Designing a minibinder for a Frankia DUF397 protein

The target was a DUF397 domain-containing protein from an unclassified Frankia, and the sequence used may represent just one domain of it. Its binding site combined a largely hydrophobic patch of strands with a neighboring helix and several loops.

Target sequence: MSENRTRTRKPSLAGFNPESVDWRISTFSNGAGGMCVEAGQFDGGVVVRDSTRPTGSVLAFSRAEWAAFIDGIENGEMRF

Starting minibinder, 68 residues long: GEELIFEYNDGNVTMRIYRLNDSTDEENGKYKLEIITKKNIVVFYQDSDDIKLIMKVAPFMVLLLLSQ

Predicted complex (target, then binder):
């Protein structure tokens, strides 16, 4: 019996303009290495990049994927 | 199927990266990232061919999940 959540869809990157994204840098960034990860909303989902390569490729996450991830961080044990 | 190409497990979290059956198959994407914590199983599919970016982002996502 297969589950109905085998794969999540991600935003389309057709015509992607990184200037349209309000990039947020992770608080776990290490100032010594410059290996920072940035994320922002795009096309109903989230895009993620290496802040040291702002014109490089991005990873795309669906809103559902990202919401499940954020729930694990912010709302897990403190939800009643 | 899929081929496991990287796994991290420290007892609190398991993170796995898989190369999917046909890396040129646009329908299935190229990689699967799986993060398993005490509370959650989170699965991501990526059609990016930039494995270096995936390998950089996955640990930060794990660290964010563990910061609770």

All structures and binding effects described here were computed, and none were measured.

In the starting model, the binder's fourth strand ran beside target L59, A60, F61 and E65, while its helix stretched from target D50 across V37 to F28, F69 and I73. A script chose the replacements, and each variant was compared with the parent sequence, meaning the best design up to that point.

The first replacement was Y45H, in the binder's fourth strand. The tyrosine rested against target R7 and made a backbone hydrogen bond to target E65. With Y45H in place, predicted binding fell, and Y45 stayed. The variant could not be placed reliably on the target. Histidine offers the same backbone groups, so the loss may have come from its smaller, more polar ring.

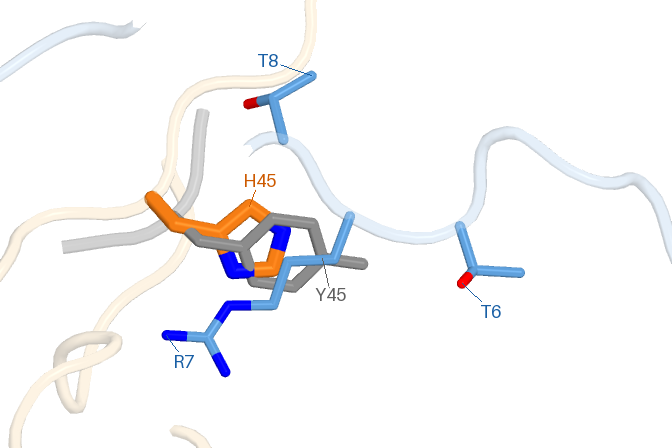
Y45H laid onto the parent's pose near target T6, R7 and T8, with the old side chain gray, the new one orange and target residues blue. In every panel, a dashed line is a polar contact in that particular model; the text follows the consensus of the predictions, so the two can differ.

D47E lengthened a binder loop aspartate that only grazed target K10. For binding to the target, D47E was predicted to be detrimental, and it was dropped. No dependable bound structure emerged. The charge was unchanged, and such a faint original contact did not explain the result.

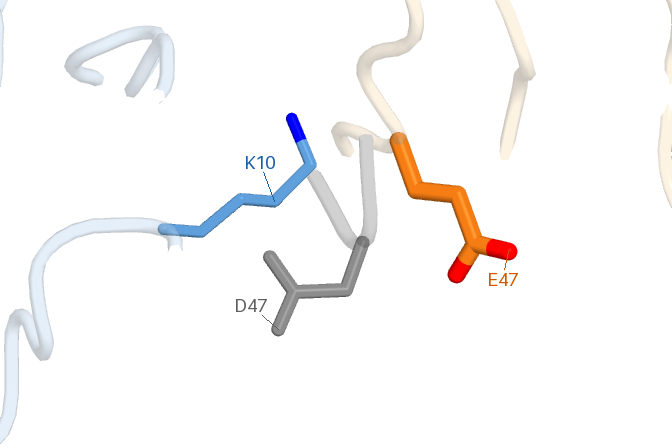
D47E in the binder, shown with target K10.

Q46Y replaced a fourth-strand glutamine that lay against target L59 and hydrogen-bonded to the backbone of target A60. The modelled complex bound less tightly than that of the parent sequence, so Q46 remained. The variant's position on the target was uncertain, but a rigid aromatic ring may have been hard to fit so near the target strand.

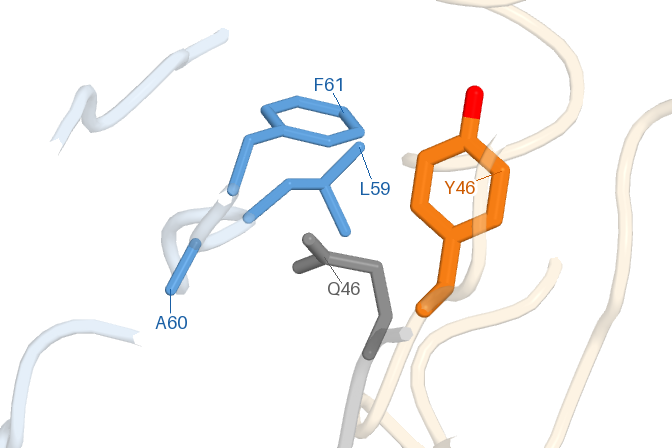
Q46Y in the binder, shown with target L59, A60 and F61.

F60W enlarged an aromatic residue on the binder's helix that touched target M35 and V37. When F60W went into the binder, predicted affinity rose, and this variant became the parent sequence. The tryptophan contacted target S26, F28, V37 and W66 and formed a hydrogen bond to S26. Its indole probably suited this spot by covering more hydrophobic surface while supplying an NH donor that phenylalanine lacks.

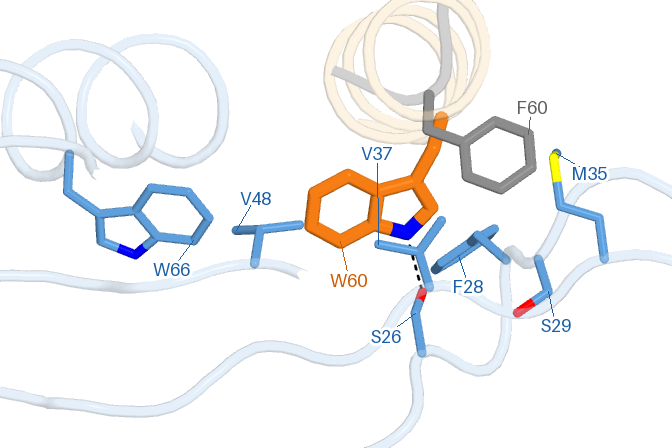
F60W among target S26, F28, S29, M35, V37, V48 and W66.

The next variant combined K39Y and L65Y. Binder K39 sat in a loop with no lasting target contact, while L65, on the helix, nestled against target F69, G72 and I73. With both in place, predicted binding fell sharply, and neither was kept. There was no trustworthy model of the complex. A bulky tyrosine with a polar tip may have fitted poorly at 65, though its effect could not be separated from that of K39Y.

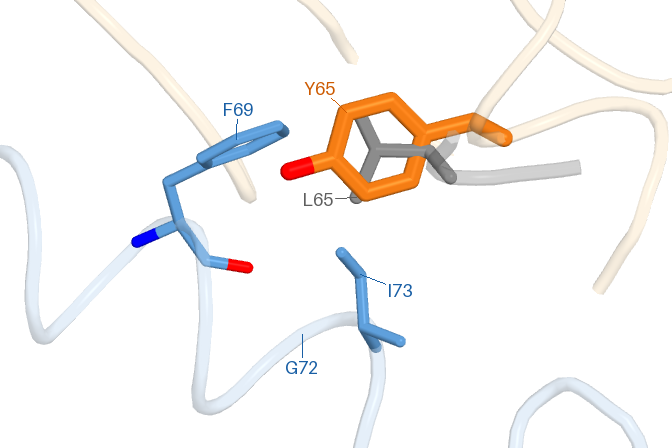
L65Y laid onto the parent's pose, with target F69, G72 and I73.

D50Y and S67R were also tried together. The binder's loop residue D50 touched and hydrogen-bonded to target S57, and its helix residue S67 met target F28. The pair was predicted to be strongly detrimental and was discarded. The bound arrangement was unresolved. Both replacements put large side chains where small ones had met the target, so crowding at either position was plausible, as was loss of the hydrogen bond.

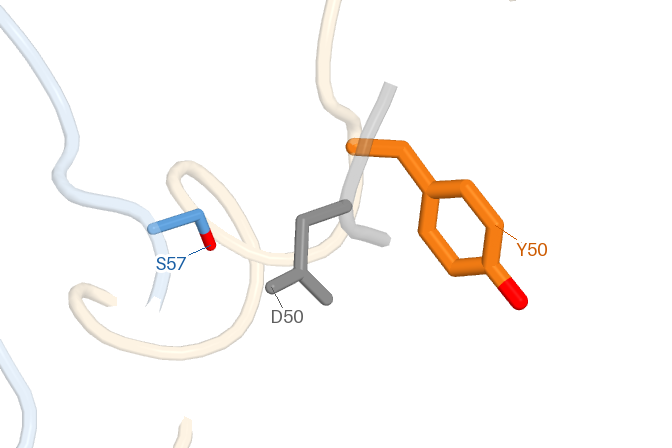
D50Y laid onto the parent's pose, with target S57.

V42F changed a fourth-strand valine that touched target F69. The complex with the V42F variant was predicted to bind more tightly, and the replacement joined F60W in the parent sequence. The phenylalanine kept the F69 contact and also reached target A68 and G72. Alanine and glycine leave a shallow, open surface on a helix, which a flat ring could probably cover better than a short valine.

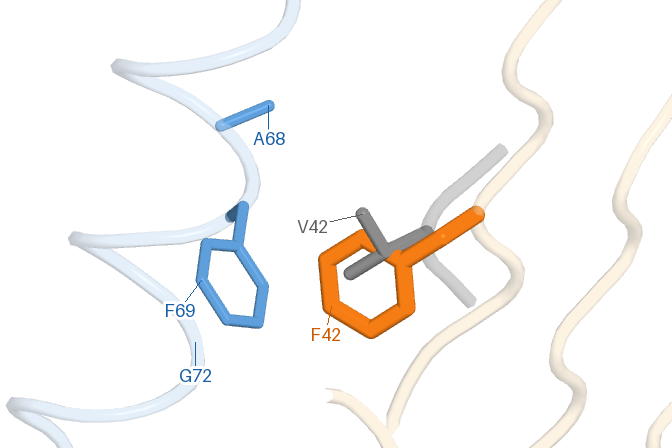
V42F beside target A68, F69 and G72.

L63K put a charge on the binder's helix where leucine touched target F28 and M35. When the lysine went in, computed affinity held, and the parent sequence was unchanged. K63 still contacted F28, though no longer M35. Its hydrocarbon stem may have stood in for leucine while the charged tip stayed in water.

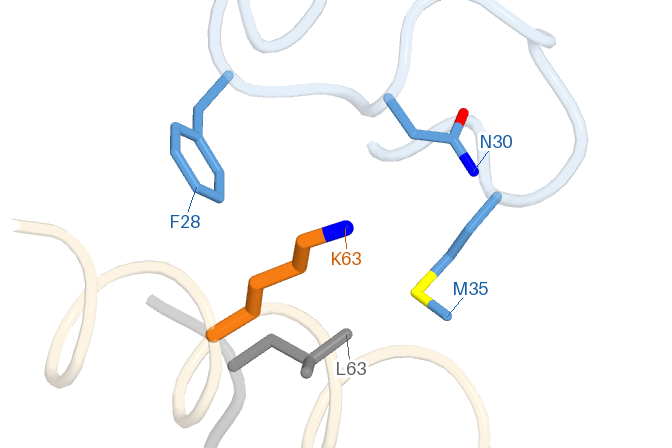
L63K beside target F28, N30 and M35.

Q46E returned to the binder glutamine that met target L59 and the backbone of A60. With Q46E in place, predicted binding stayed level, so glutamine was retained. The glutamate lay against target L59 and F61 without the hydrogen bond to A60, which suggested that this bond was dispensable or that the new contact made up for it.

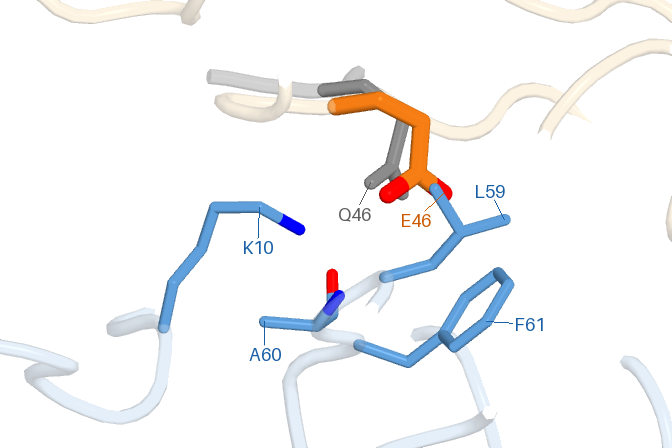
Q46E with target K10, L59, A60 and F61.

Another variant paired V43L with Q46R in the same strand. Binder V43 only brushed target E65, and Q46 had its contacts with target L59 and A60. For modelled binding the pair was neutral, and it was not adopted. L43 reached target A68 and F69, whereas R46 merely skimmed target K10. Elsewhere, binder Q68 gained contact with target I73, but binder F44 lost target F69, binder D50 no longer rested on target S57, and binder Y45 lost a backbone hydrogen bond that it had by then formed with target K10. The gains and losses may have cancelled.

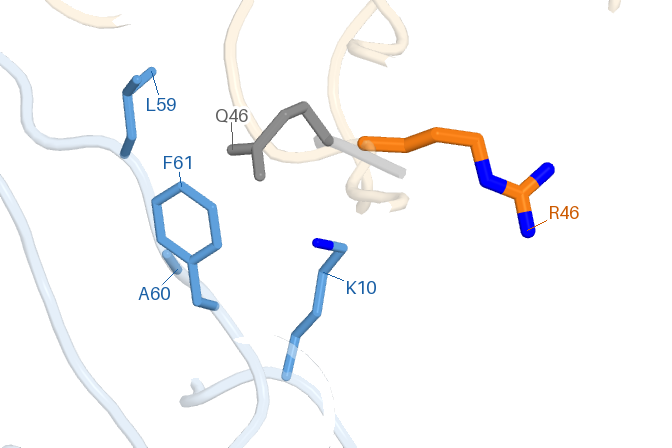
Q46R with target K10, L59, A60 and F61.

I54V and K56L both altered the binder's helix. I54 touched target L59, and K56 formed a salt bridge with target D50. The resulting complex was predicted to bind more tightly than the parent's, and both replacements were carried forward. V54 still met L59, while L56 lay against target V37 and D50. Binder Q68 gained contact with target I73 and a hydrogen bond to the backbone of E74, while binder D50, L64 and L65 lost packing against target S57, F69 and G72, respectively. Hydrophobic contact with V37 may have outweighed the salt bridge, but neither replacement was tested alone.

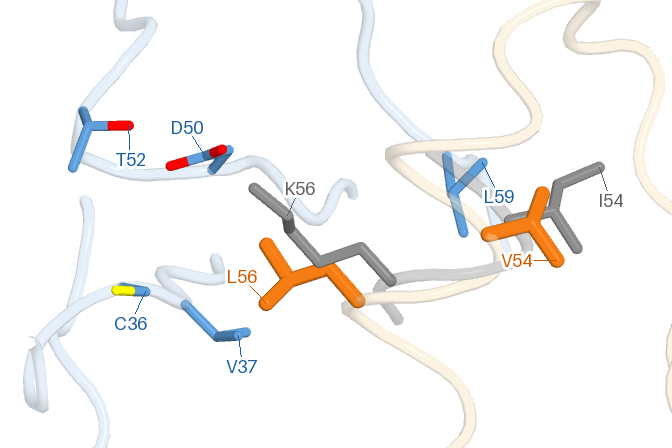
K56L and I54V with target C36, V37, D50, T52 and L59.

L65K replaced the helix leucine that now rested against target F69 and I73. When L65K went into the binder, predicted affinity fell steeply, and leucine stayed. No reliable complex was obtained. Burying a charge against these hydrophobic residues would probably be costly. Together with the earlier variant containing L65Y, this pointed to a preference for a medium-sized, nonpolar side chain.

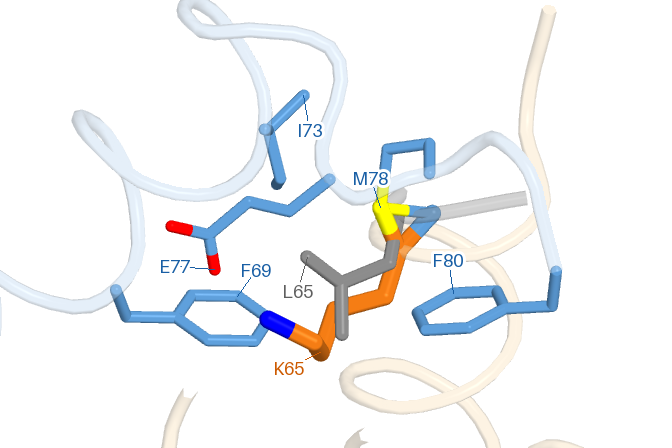
L65K with target F69, I73, E77, M78 and F80.

L63T shortened a helix leucine whose remaining target partner was F28. With L63T in place, computed binding stayed level, and L63 was kept. Threonine also touched F28. Since lysine had been tolerated too, this position probably lay at the forgiving rim of the interface.

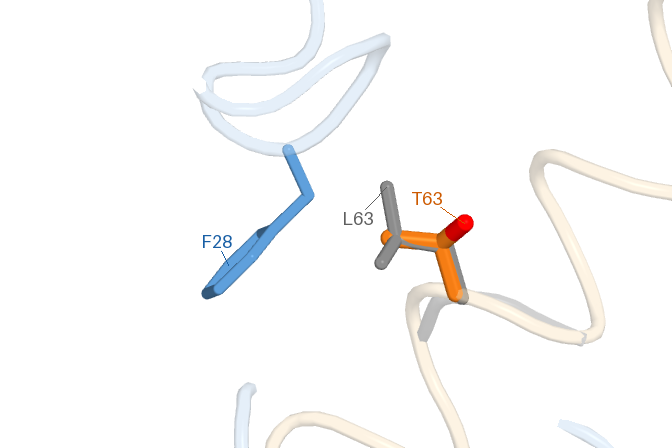
L63T beside target F28.

V43I slightly enlarged the strand valine that made glancing contact with target E65. It was predicted to be neutral for binding and was left out. Isoleucine made the same marginal contact, so the extra carbon apparently found little to do.

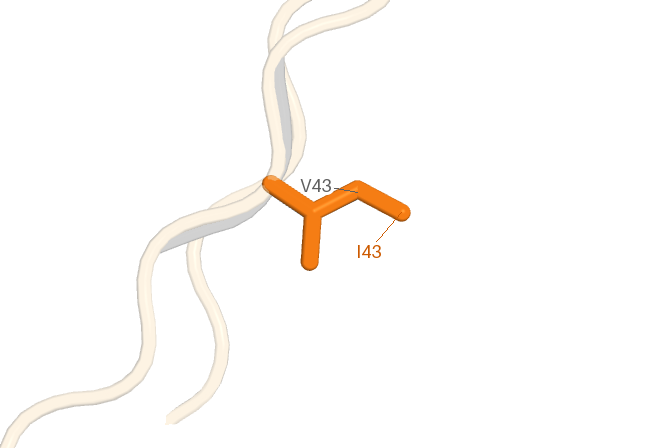
V43I in the binder, with no target residue close enough to be drawn.

E27D shortened an acidic binder loop residue that had no persistent contact with the target. The modelled complex bound about as tightly as the parent's, and E27 remained. The aspartate also stayed clear of the target, consistent with a conservative change outside the interface.

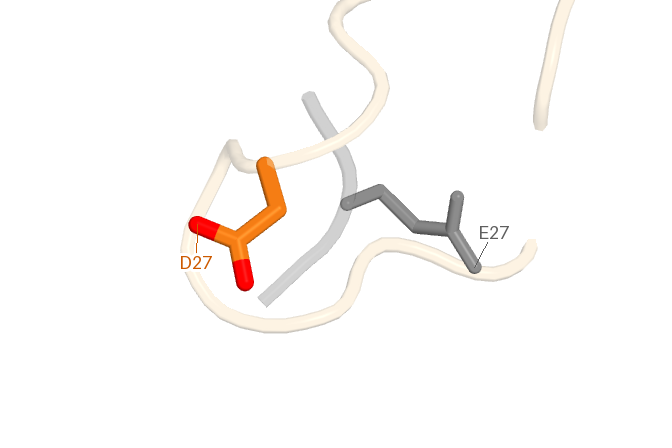
E27D in the binder, with no target residue near enough to show.

L64I and Q68E changed the binder's C-terminal end. L64 touched target F28 and I73, while Q68 lay against target I73 and E74 and hydrogen-bonded to the backbones of G72 and E74. When both went in, predicted affinity fell, and the pair was rejected. I64 kept the leucine's partners and added target F69 and E77, and binder W60 and L65 gained target F69 and G72, respectively. E68, however, had no stable target contact. Glutamate lacks glutamine's amide donor and may have been repelled by target E74, although isoleucine's weaker preference for helices could also have contributed.

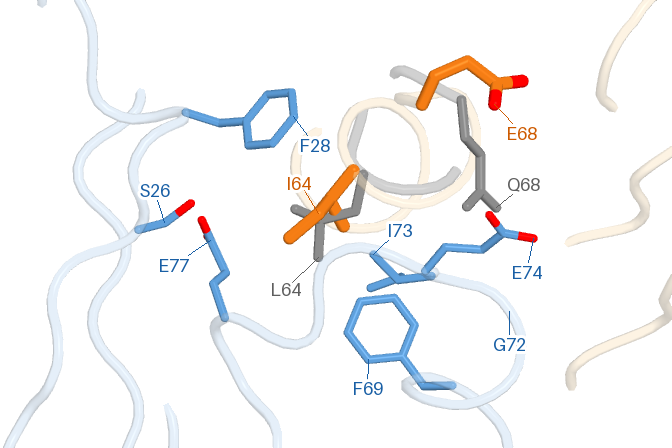
L64I and Q68E with target S26, F28, F69, G72, I73, E74 and E77.

P59R replaced a proline in the binder's helix that made no sustained target contact. With P59R in place, predicted binding rose, and the variant became the parent sequence. Arginine made no sustained contact either, and binder V57 lost touch with target V48, so the contacts did not explain the gain. Proline lacks the backbone NH used in helical hydrogen bonding, and removing it may have steadied the helix next to W60.

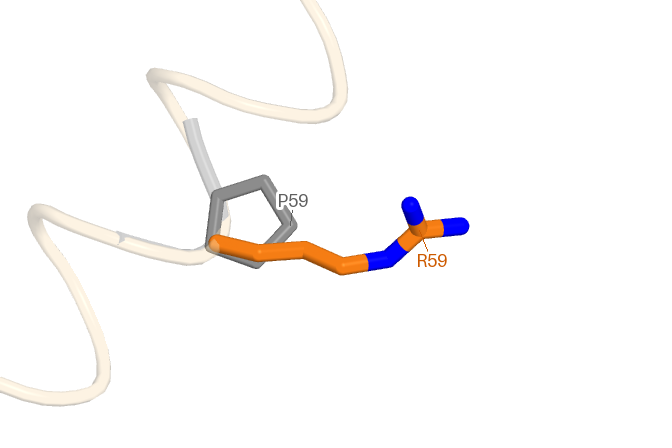
P59R in the binder, with no target residue close enough to appear.

D47Q removed the charge from a binder loop aspartate that by now had no regular target partner. For binding to the target, D47Q was predicted to be neutral, and it was not carried forward. The glutamine reached target K10 without evident benefit. Glutamate, of similar length, had fared worse in an earlier parent, so length alone did not seem to govern this position.

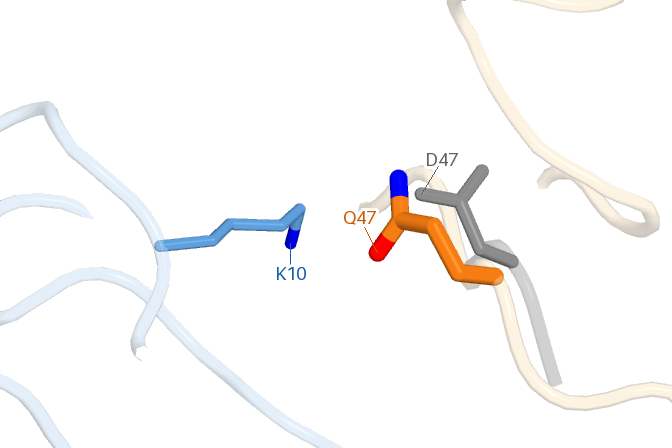
D47Q beside target K10.

The best design overall carried V42F, I54V, K56L, P59R and F60W. It was predicted to bind far better than the starting design, and its interface was modelled with confidence.

Final sequence: GEELIFEYNDGNVTMRIYRLNDSTDEENGKYKLEIITKKNIFVFYQDSDDIKLVMLVARWMVLLLLSQ

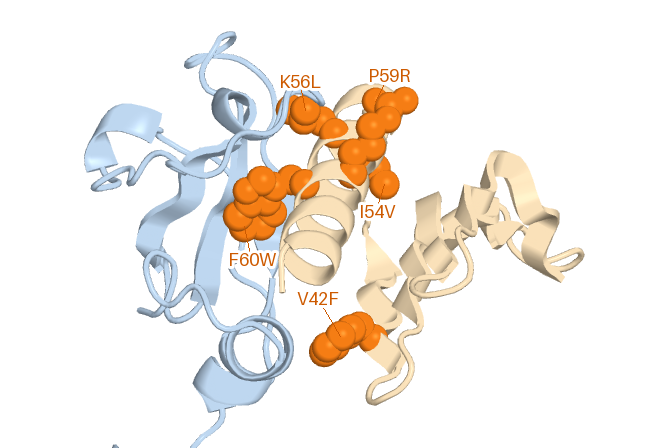
The whole final complex, with the target pale blue, the binder pale orange and side chains that differ from the start as orange spheres.

The predictions favored a broad hydrophobic face built from a strand and a helix. On the binder's strand, aromatic F42 and F44 covered the target's helix around A68 and F69, along with nearby F61. On the binder's helix, W60 supplied a large ring for target V37 and W66 and a hydrogen bond to S26. Nonpolar binder residues L53, V54 and V57 gathered around target L59, and M61, L64 and L65 around target F69. Leucine at 56 was favored together with valine at 54, as was arginine over proline at 59. At the edges, the best design kept Y45, along with D50 and Q68 for hydrogen bonding, while binder positions 43 and 63 tolerated some variety.

The predictions argued against lysine at binder position 65 most clearly, and also against histidine at 45, tyrosine at 46 and glutamate at 47. K39Y with L65Y and D50Y with S67R were strongly disfavored, and L64I with Q68E less so, although those warnings applied to the pairs and could not be assigned to either member.